How does an antibody grip a site made mostly of loops, where nonpolar proline rings lie beside a lysine and aspartates? It has to cover greasy surfaces while accommodating charges that are otherwise at home in water. The target posing this problem is a regulatory protein from Frankia, or possibly one domain of it.

Target sequence: MRVIPVNETLLTNVVAVSTATPDVDLDGKPKANRDGLPVHVVQVAVTYNGDASLLKVKVAGEPPKVSVGVPVALVGLTGTQWAMTDRHGISWSAREIRPLPAAPPPAAPPAGKN

Starting antibody Fv: VH: QVQLVQSGAEVKKPGSSVKVSCKASGYTFTKSYINWVRQAPGQGLEWMGEIRPGDGIIYYNEKFKAKATITADKSTSTAYMELSSLRSEDTAVYYCARAGKGPGYRFAYWGQGTTVTVSS VL: DIQMTQSPSSLSASVGDRVTITCRASQDVYKFLNWYQQKPGKAPKLLIYYADKLQSGVPSRFSGSGSGTDFTFTISSLQPEDIATYFCQQTMTLSYTFGGGTKVEIK

The two are predicted to dock like this:
Amino acid sequence: MRVIPVNETLLTNVVAVSTATPDVDLDGKPKANRDGLPVHVVQVAVTYNGDASLLKVKVAGEPPKVSVGVPVALVGLTGTQWAMTDRHGISWSAREIRPLPAAPPPAAPPAGKN
Amino acid sequence: QVQLVQSGAEVKKPGSSVKVSCKASGYTFTKSYINWVRQAPGQGLEWMGEIRPGDGIIYYNEKFKAKATITADKSTSTAYMELSSLRSEDTAVYYCARAGKGPGYRFAYWGQGTTVTVSS
Amino acid sequence: DIQMTQSPSSLSASVGDRVTITCRASQDVYKFLNWYQQKPGKAPKLLIYYADKLQSGVPSRFSGSGSGTDFTFTISSLQPEDIATYFCQQTMTLSYTFGGGTKVEIK
């Protein structure tokens, strides 16, 4: 299985730590998927089992409208394993990176709180 | 120093073909894209296609895909573009160009141009 | 393909004038927008890349600005050697599209 689906509902503290930027090669050339759609990258902090990680999440098509520090949903998150002669890793992709609404502010404490 | 030197001007009859060369020096030929750009007389610039010589990846402008064949010879550090079935509207100056390193994708280095004239 | 609408198509100005040329992309090209100068009989010369970065060896009177779809190229004080045609180019998406060009002349 080269493309591995991820259960994104098990991730917590899912927060964009960058805006969407074009995915580029070493020459600065913008990348597109096999359908010719432009690919963008958002850096996303995630937590699983108490371990925080920073993912570079790729999305094709319209770039996500995200700001630094905004909570996001990673819709359709997948990992693609790659291997070279002396290196290997996982490339992360999502069908959509959706900004989430801000949580309601906590209820104000009663008057007289110190 | 990065240098791109193109083959000389060509005068051709309609229906013939021409192969323009672009000899590169001063950098690692296999690691950068070579781009081809045309300019018809009195006209603007049109991107025709690009090749990465190290792995042979080629992208064409769809407008020129049936007209142009882009190749590269790693042993001579030379890129080629062959134009087939020449017509009078193929009369133009043809440039090769190399991308620069750093942010953005831009044509930092250009050959001197090759004038191709197609006339009866 | 992304269309690049460059304006004006030509202009005439005096030595020392500030010259402004614009490019509008039909789609978001982020900062993947370059500016070239071309003199008659010569290959284009890169002046500005990535919307606002000055190419090595290019005089500081040349500048660029913008992102997304609207871009501006400026010559702060026009010099006689700046007579040329100027082209914008987007490189976000294949095919890499050039603007129609702006011919700059001295009065």
């Amino acid at each position: 299985m080269r493309v591995i689906p991820v259960n994104e509902t098990l991730l917590t503290n899912v927060v964009a730590v960058s805006t969407a930027t074009p995915d580029v090669d070493l020459d600065g050339k913008p990348k597109a998927n096999r359908d010719g759609l432009p690919v963008h990258v958002v850096q996303v902090a995630v937590t699983y089992n108490g371990d925080a990680s920073l993912l570079k999440v790729k999305v094709a098509g319209e770039p996500p409208k995200v700001s630094v520090g905004v909570p996001v949903a990673l819709v359709g998150l997948t990992g693609t394993q790659w291997a070279m002669t002396d290196r290997h890793g996982i490339s992360w992709s999502a069908r959509e990176i959706r900004p989430l609404p801000a949580a309601p502010p906590p209820a104000a404490p009663p008057a007289g709180k110190n | 120093q990065v240098q791109l030197v193109q083959s000389g001007a060509e005068v051709k009859k309609p229906g013939s073909s021409v192969k323009v060369s672009c000899k590169a020096s001063g950098y690692t030929f296999t690691k950068s894209y070579i781009n081809w750009v045309r300019q018809a007389p009195g006209q603007g610039l049109e991107w025709m296609g690009e090749i990465r010589p190290g792995d042979g990846i080629i992208y064409y402008n769809e407008k020129f895909k049936a007209k142009a064949t882009i190749t590269a010879d790693k042993s001579t550090s030379t890129a080629y573009m062959e134009l087939s079935s020449l017509r009078s509207e193929d009369t133009a100056v043809y440039y090769c160009a190399r991308a620069g390193k750093g942010p953005g994708y831009r044509f930092a280095y250009w050959g001197q141009g090759t004038t191709v004239t197609v006339s009866s | 393909d992304i269309q690049m609408t460059q304006s004006p198509s030509s202009l005439s100005a005096s030595v020392g004038d500030r010259v402004t040329i614009t490019c509008r992309a039909s789609q978001d090209v982020y900062k993947f927008l370059n500016w070239y100068q071309q003199k008659p009989g010569k290959a284009p010369k890169l002046l500005i890349y990535y919307a606002d970065k000055l190419q090595s060896g290019v005089p500081s009177r040349f500048s660029g600005s913008g992102s997304g779809t609207d871009f501006t190229f400026t010559i702060s004080s026009l010099q006689p050697e700046d007579i040329a045609t100027y082209f914008c180019q987007q490189t976000m998406t294949l095919s890499y599209t050039f603007g129609g060009g702006t011919k700059v002349e001295i009065k």

All structures and binding effects here are computed predictions, presumably reasonable but never measured. H: and L: mark the antibody's heavy and light chains, each numbered sequentially, and target residues have no prefix.

At the start, H:Y33 and H:Y105 lie against K29, which forms a salt bridge with H:E50. L:Y30, L:F32 and L:M92 gather around P22. Each step alters the template, meaning the best design so far.

Is it true that L:F32->Y, in CDR-L1, would leave predicted binding unaffected?

Result: No, predicted binding drops, and the template stays. The phenylalanine rests on P22, V24 and P30, whereas the tyrosine variant cannot be placed reliably. An added hydroxyl may be unwelcome on so nonpolar a patch.

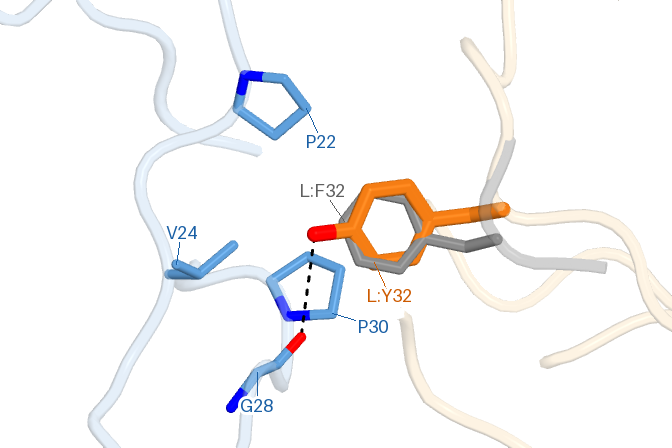
L:F32->Y is shown with P22, V24, G28 and P30, the old side chain in gray, the new in orange and the target in blue. Each close-up shows one of several predicted models, with close polar atoms joined by dashes; the description keeps to bonds found in a majority of the models.

Would L:F32->W be considered an affinity-maturing change?

Result: No, it erodes predicted affinity and is dropped. No dependable binding arrangement emerges. Tryptophan is still aromatic, but its double ring is perhaps too bulky for the space by P22, V24 and P30.

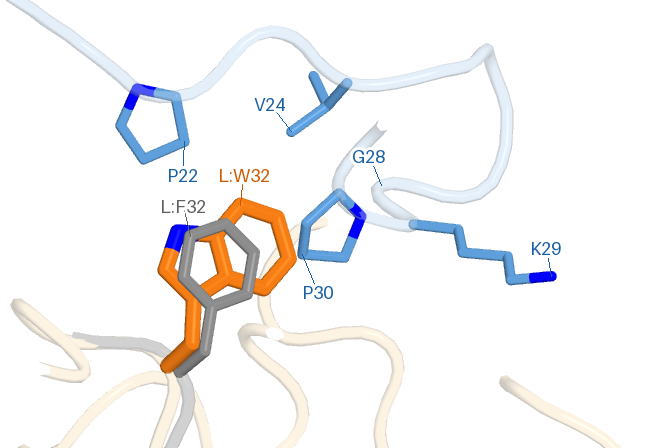
L:F32->W is laid onto the earlier pose, beside P22, V24, G28, K29 and P30.

Does H:P103->K, in CDR-H3, leave modelled binding unchanged?

Result: No, modelled binding goes up, and the change enters the template. Neither residue holds a steady contact with the target, and L:Y30 loses its packing against P63, so the contacts do not explain the gain.

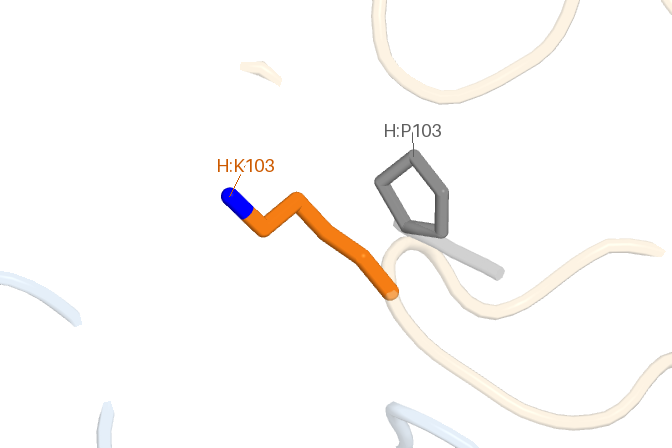
H:P103->K is shown with no target residue near enough to draw.

Would H:G102->R, next door in CDR-H3, leave predicted binding unaffected?

Result: No, predicted binding rises, and the arginine is kept. Glycine grazes L26, D27 and G28, and arginine only brushes D27 and G28, while elsewhere L:T93 settles against P38. A positive charge near the acidic D27 may help, although no salt bridge appears.

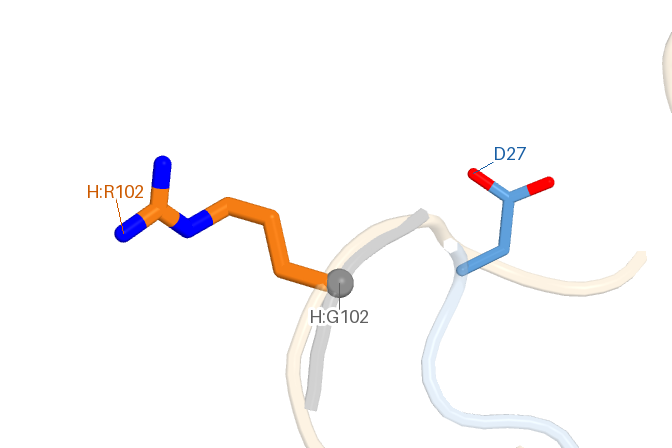
H:G102->R is shown near D27, with the old binder laid onto the new pose.

Would L:L94->Y with L:S95->P, both in CDR-L3, count as affinity-maturing?

Result: Yes, the pair matures predicted affinity, and both join the template. Leucine meets only G36, whereas tyrosine lies against A32 and G36 and hydrogen-bonds to K29. L:P95, like the serine before it, has no lasting target contact, though it might stiffen the loop. This step cannot divide the credit.

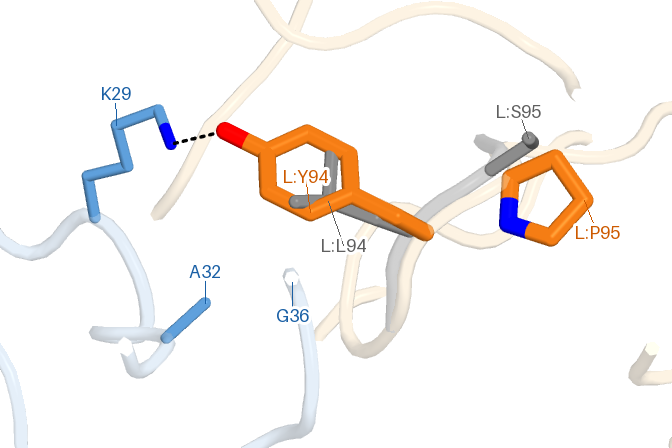
L:L94->Y and L:S95->P are shown with K29, A32 and G36.

Do L:Y30->P in CDR-L1 and L:Y96->F in CDR-L3 leave computed binding unchanged?

Result: No, computed binding falls steeply, and neither is kept. In the template, L:Y30 covers P22 and H40 and hydrogen-bonds to H40, while L:Y96 hydrogen-bonds to K29. The variant lacks both hydroxyls and has no trustworthy placement. Either change could be responsible.

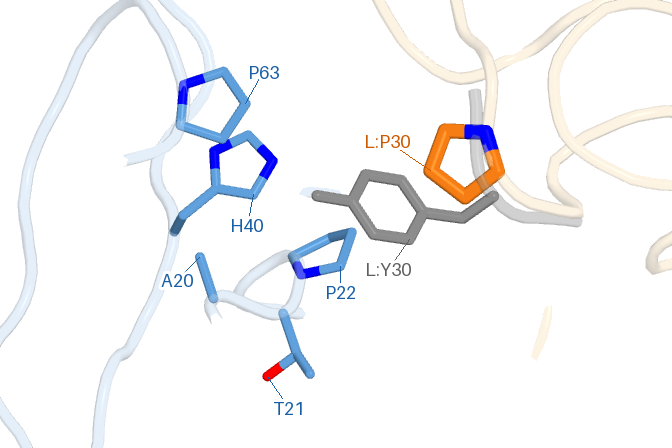
L:Y30->P is shown with A20, T21, P22, H40 and P63.

Is it true that L:Y94->A would leave predicted binding unaffected?

Result: No, predicted binding drops sharply, so tyrosine stays. Alanine gives up the K29 hydrogen bond and the packing on A32 and G36. In addition, H:Y59 in CDR-H2 loses G36 and its hydrogen bond to the N33 backbone, and L:T93 leaves P38. The tyrosine seems to steady neighboring contacts as well as its own.

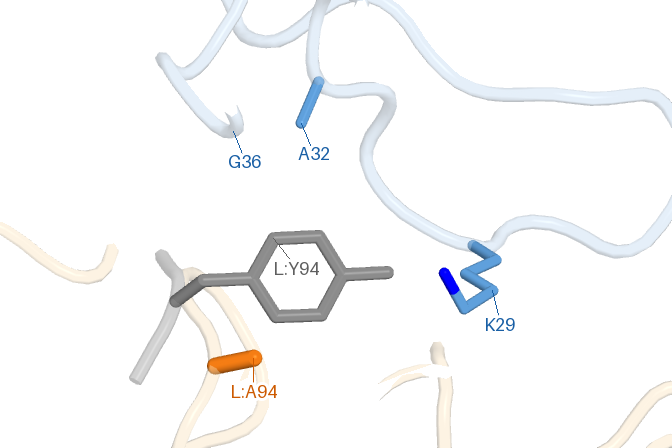
L:Y94->A is shown with K29, A32 and G36.

Would L:F32->L be considered an affinity-maturing change?

Result: No, it badly erodes expected affinity and is discarded. The template's phenylalanine lies on P22 and P30, but the leucine variant finds no convincing fit. Being hydrophobic is apparently not enough, perhaps because proline rings stack well against a flat aromatic face.

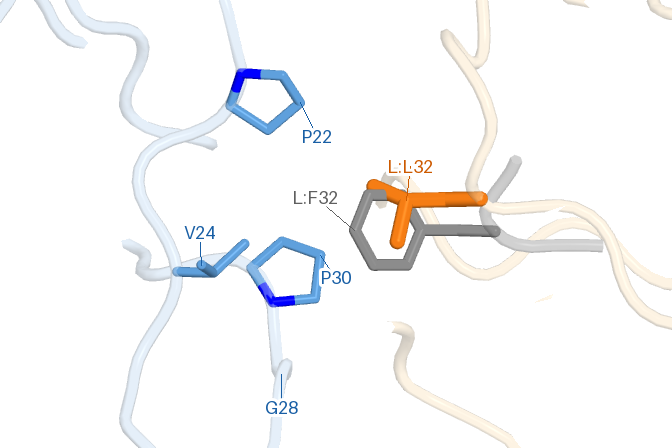
L:F32->L is shown with P22, V24, G28 and P30.

Does H:Y33->G in CDR-H1, together with L:F32->G, leave modelled binding unchanged?

Result: No, modelled binding goes far down, and the template stands. The glycines remove a ring from K29 and another from P22 and P30, and the complex becomes uncertain. Lost packing and looser loops are plausible causes, in unknown shares.

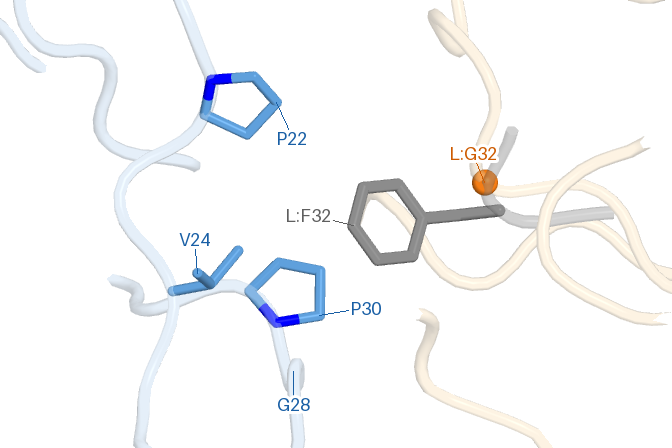
L:F32->G is shown with P22, V24, G28 and P30.

Is it true that H:Y33->W would leave predicted binding unaffected?

Result: Yes, predicted binding is essentially unaffected, and the template keeps tyrosine. Tryptophan leans on K29 just as tyrosine does, suggesting that either aromatic face suits the lysine's long, positively charged side chain.

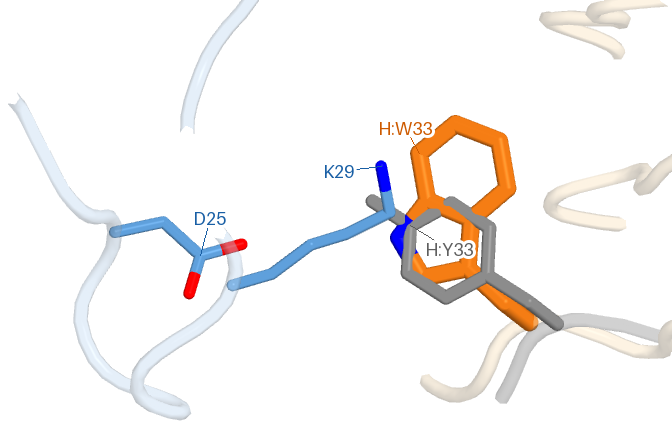
H:Y33->W is shown with D25 and K29.

Would H:R102->S with L:F32->M count as affinity-maturing?

Result: No, the pair greatly erodes predicted affinity and is set aside. Methionine keeps P30 but misses P22, H:Y59 releases N33 and G36, and L:T93 releases P38. New contacts do form: H:S102 and G28 hydrogen-bond through their backbones, H:Y33 hydrogen-bonds to D25, and H:Y33 and H:Y105 reach D27. These apparently fail to compensate, though neither change can be blamed alone.

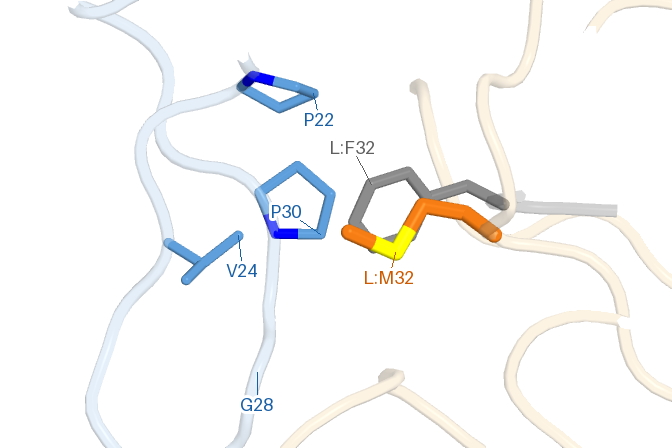
L:F32->M is shown with P22, V24, G28 and P30.

Do L:F32->Y and L:Y94->D together leave computed binding unchanged?

Result: No, computed binding plunges, and both are dropped. The variant's position is too uncertain for contacts to be read. It combines a change already unfavorable beside the prolines with removal of the tyrosine that spans K29, A32 and G36.

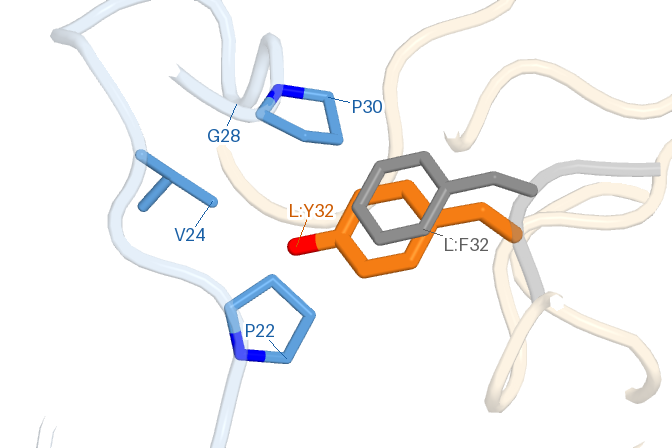
L:F32->Y is shown with P22, V24, G28 and P30.

Would L:Y94->D on its own leave predicted binding unaffected?

Result: No, predicted binding drops steeply, and the template stays. Aspartate could in principle pair with K29, but it makes no stable contact, probably being too short. H:Y59 loses N33 and G36, and L:Y30 stops packing against H40, although H:R102 gains a backbone hydrogen bond with G28.

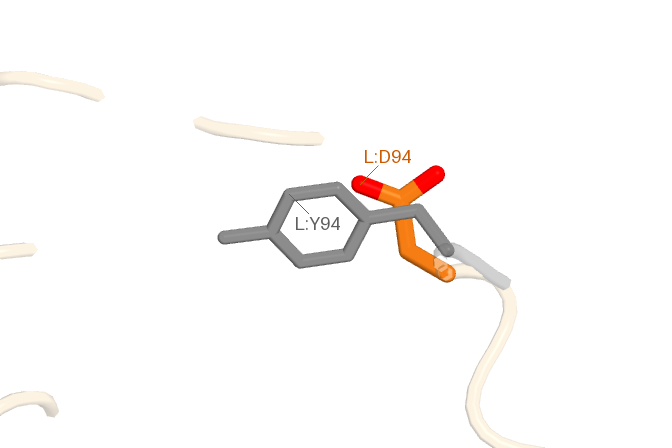
L:Y94->D is shown with the old binder laid onto the new pose and no target residue close enough to draw.

Would H:Y105->W in CDR-H3 with L:T93->K in CDR-L3 be considered affinity-maturing?

Result: No, expected affinity erodes severely, and neither is adopted. The template sets H:Y105 against K29 and L:T93 against P38, while the variant has no reliable arrangement. Extra bulk or an extra positive charge might be the trouble, but neither is tested alone.

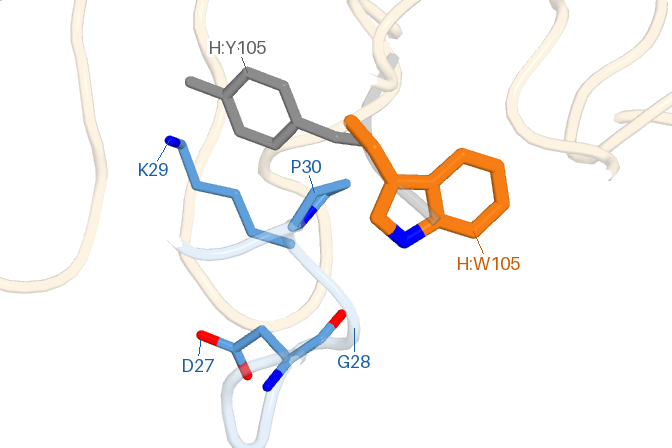
H:Y105->W is laid onto the earlier pose, beside D27, G28, K29 and P30.

Does H:Y33->R leave modelled binding unchanged?

Result: No, modelled binding goes down sharply, so tyrosine remains. Arginine still lies along K29 but brings its own positive charge close to the lysine's. Since bulky, neutral tryptophan is tolerated here, repulsion is a likelier cause than size.

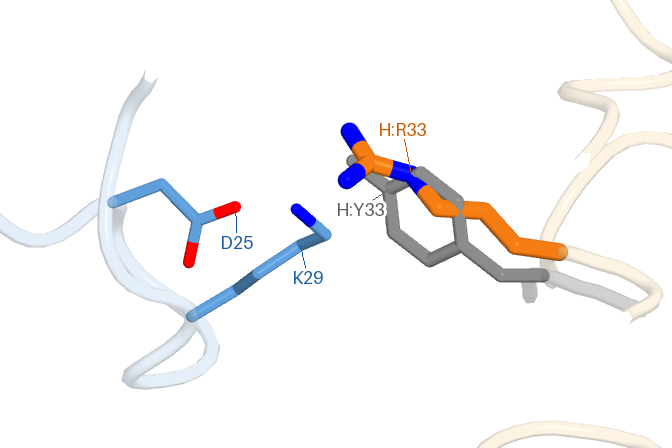
H:Y33->R is shown with D25 and K29.

Is it true that H:R102->S, with L:M92->I in CDR-L3, would leave predicted binding unaffected?

Result: No, predicted binding drops, and the template holds. Isoleucine covers P22 and P30 as methionine does, and serine skims D27 and G28 where arginine skims D27. L:Y30 trades its hydrogen bond to H40 for one to the A20 backbone. That shift or the lost charge could account for the decline.

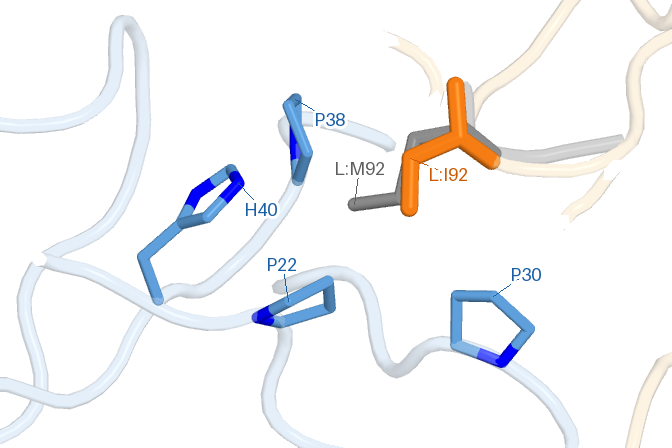
L:M92->I is shown with P22, P30, P38 and H40.

Would H:Y33->I with L:Y94->S count as affinity-maturing?

Result: No, the pair heavily erodes predicted affinity and is rejected. Isoleucine scarcely reaches K29, and serine keeps none of the tyrosine's hold on K29, A32 and G36. H:Y59 and L:T93 also let go. The pattern resembles L:Y94->A, so the serine may explain much of the loss.

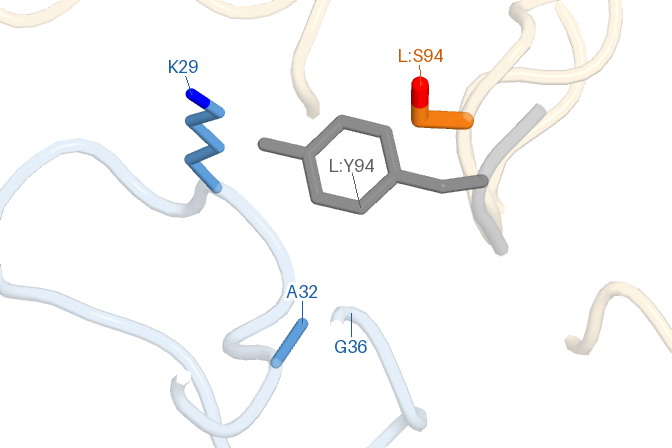
L:Y94->S is shown with K29, A32 and G36.

The best design overall carries H:G102->R, H:P103->K, L:L94->Y and L:S95->P. It is predicted to bind far better than the start, and its interface is modelled with confidence.

Final design: VH: QVQLVQSGAEVKKPGSSVKVSCKASGYTFTKSYINWVRQAPGQGLEWMGEIRPGDGIIYYNEKFKAKATITADKSTSTAYMELSSLRSEDTAVYYCARAGKRKGYRFAYWGQGTTVTVSS VL: DIQMTQSPSSLSASVGDRVTITCRASQDVYKFLNWYQQKPGKAPKLLIYYADKLQSGVPSRFSGSGSGTDFTFTISSLQPEDIATYFCQQTMTYPYTFGGGTKVEIK

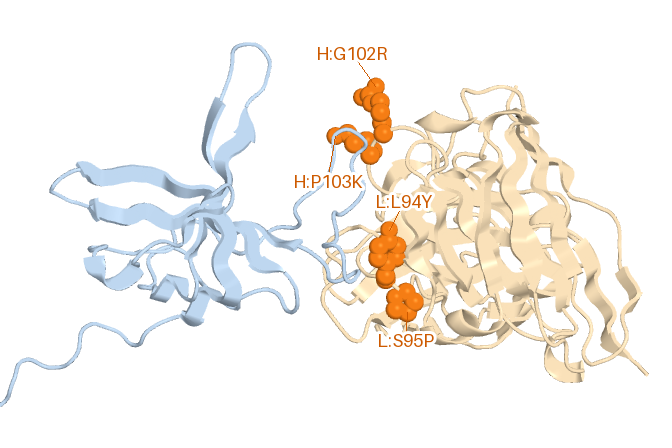
The whole final complex shows the target in pale blue, the binder in pale orange and the side chains that differ from the start as orange spheres.

What does this target want from a binder?

The predictions favor surrounding K29 with aromatic rings and polar partners: H:Y33 and H:Y105 for packing, H:E50 for a salt bridge, and L:Y94 and L:Y96 for hydrogen bonds. Tryptophan serves about equally well in place of H:Y33. L:Y94 also reaches A32 and G36, with H:Y59 and L:T93 extending the grip to N33 and P38.

On P22 and P30 they favor phenylalanine at L:32 over every replacement tried, supported by L:M92 and by L:Y30, which reaches H40. They also favor H:R102 and H:K103, despite little or no direct contact.

They disfavor a positive charge at H:33, a small or acidic side chain at L:94, and a larger, more polar or non-aromatic one at L:32.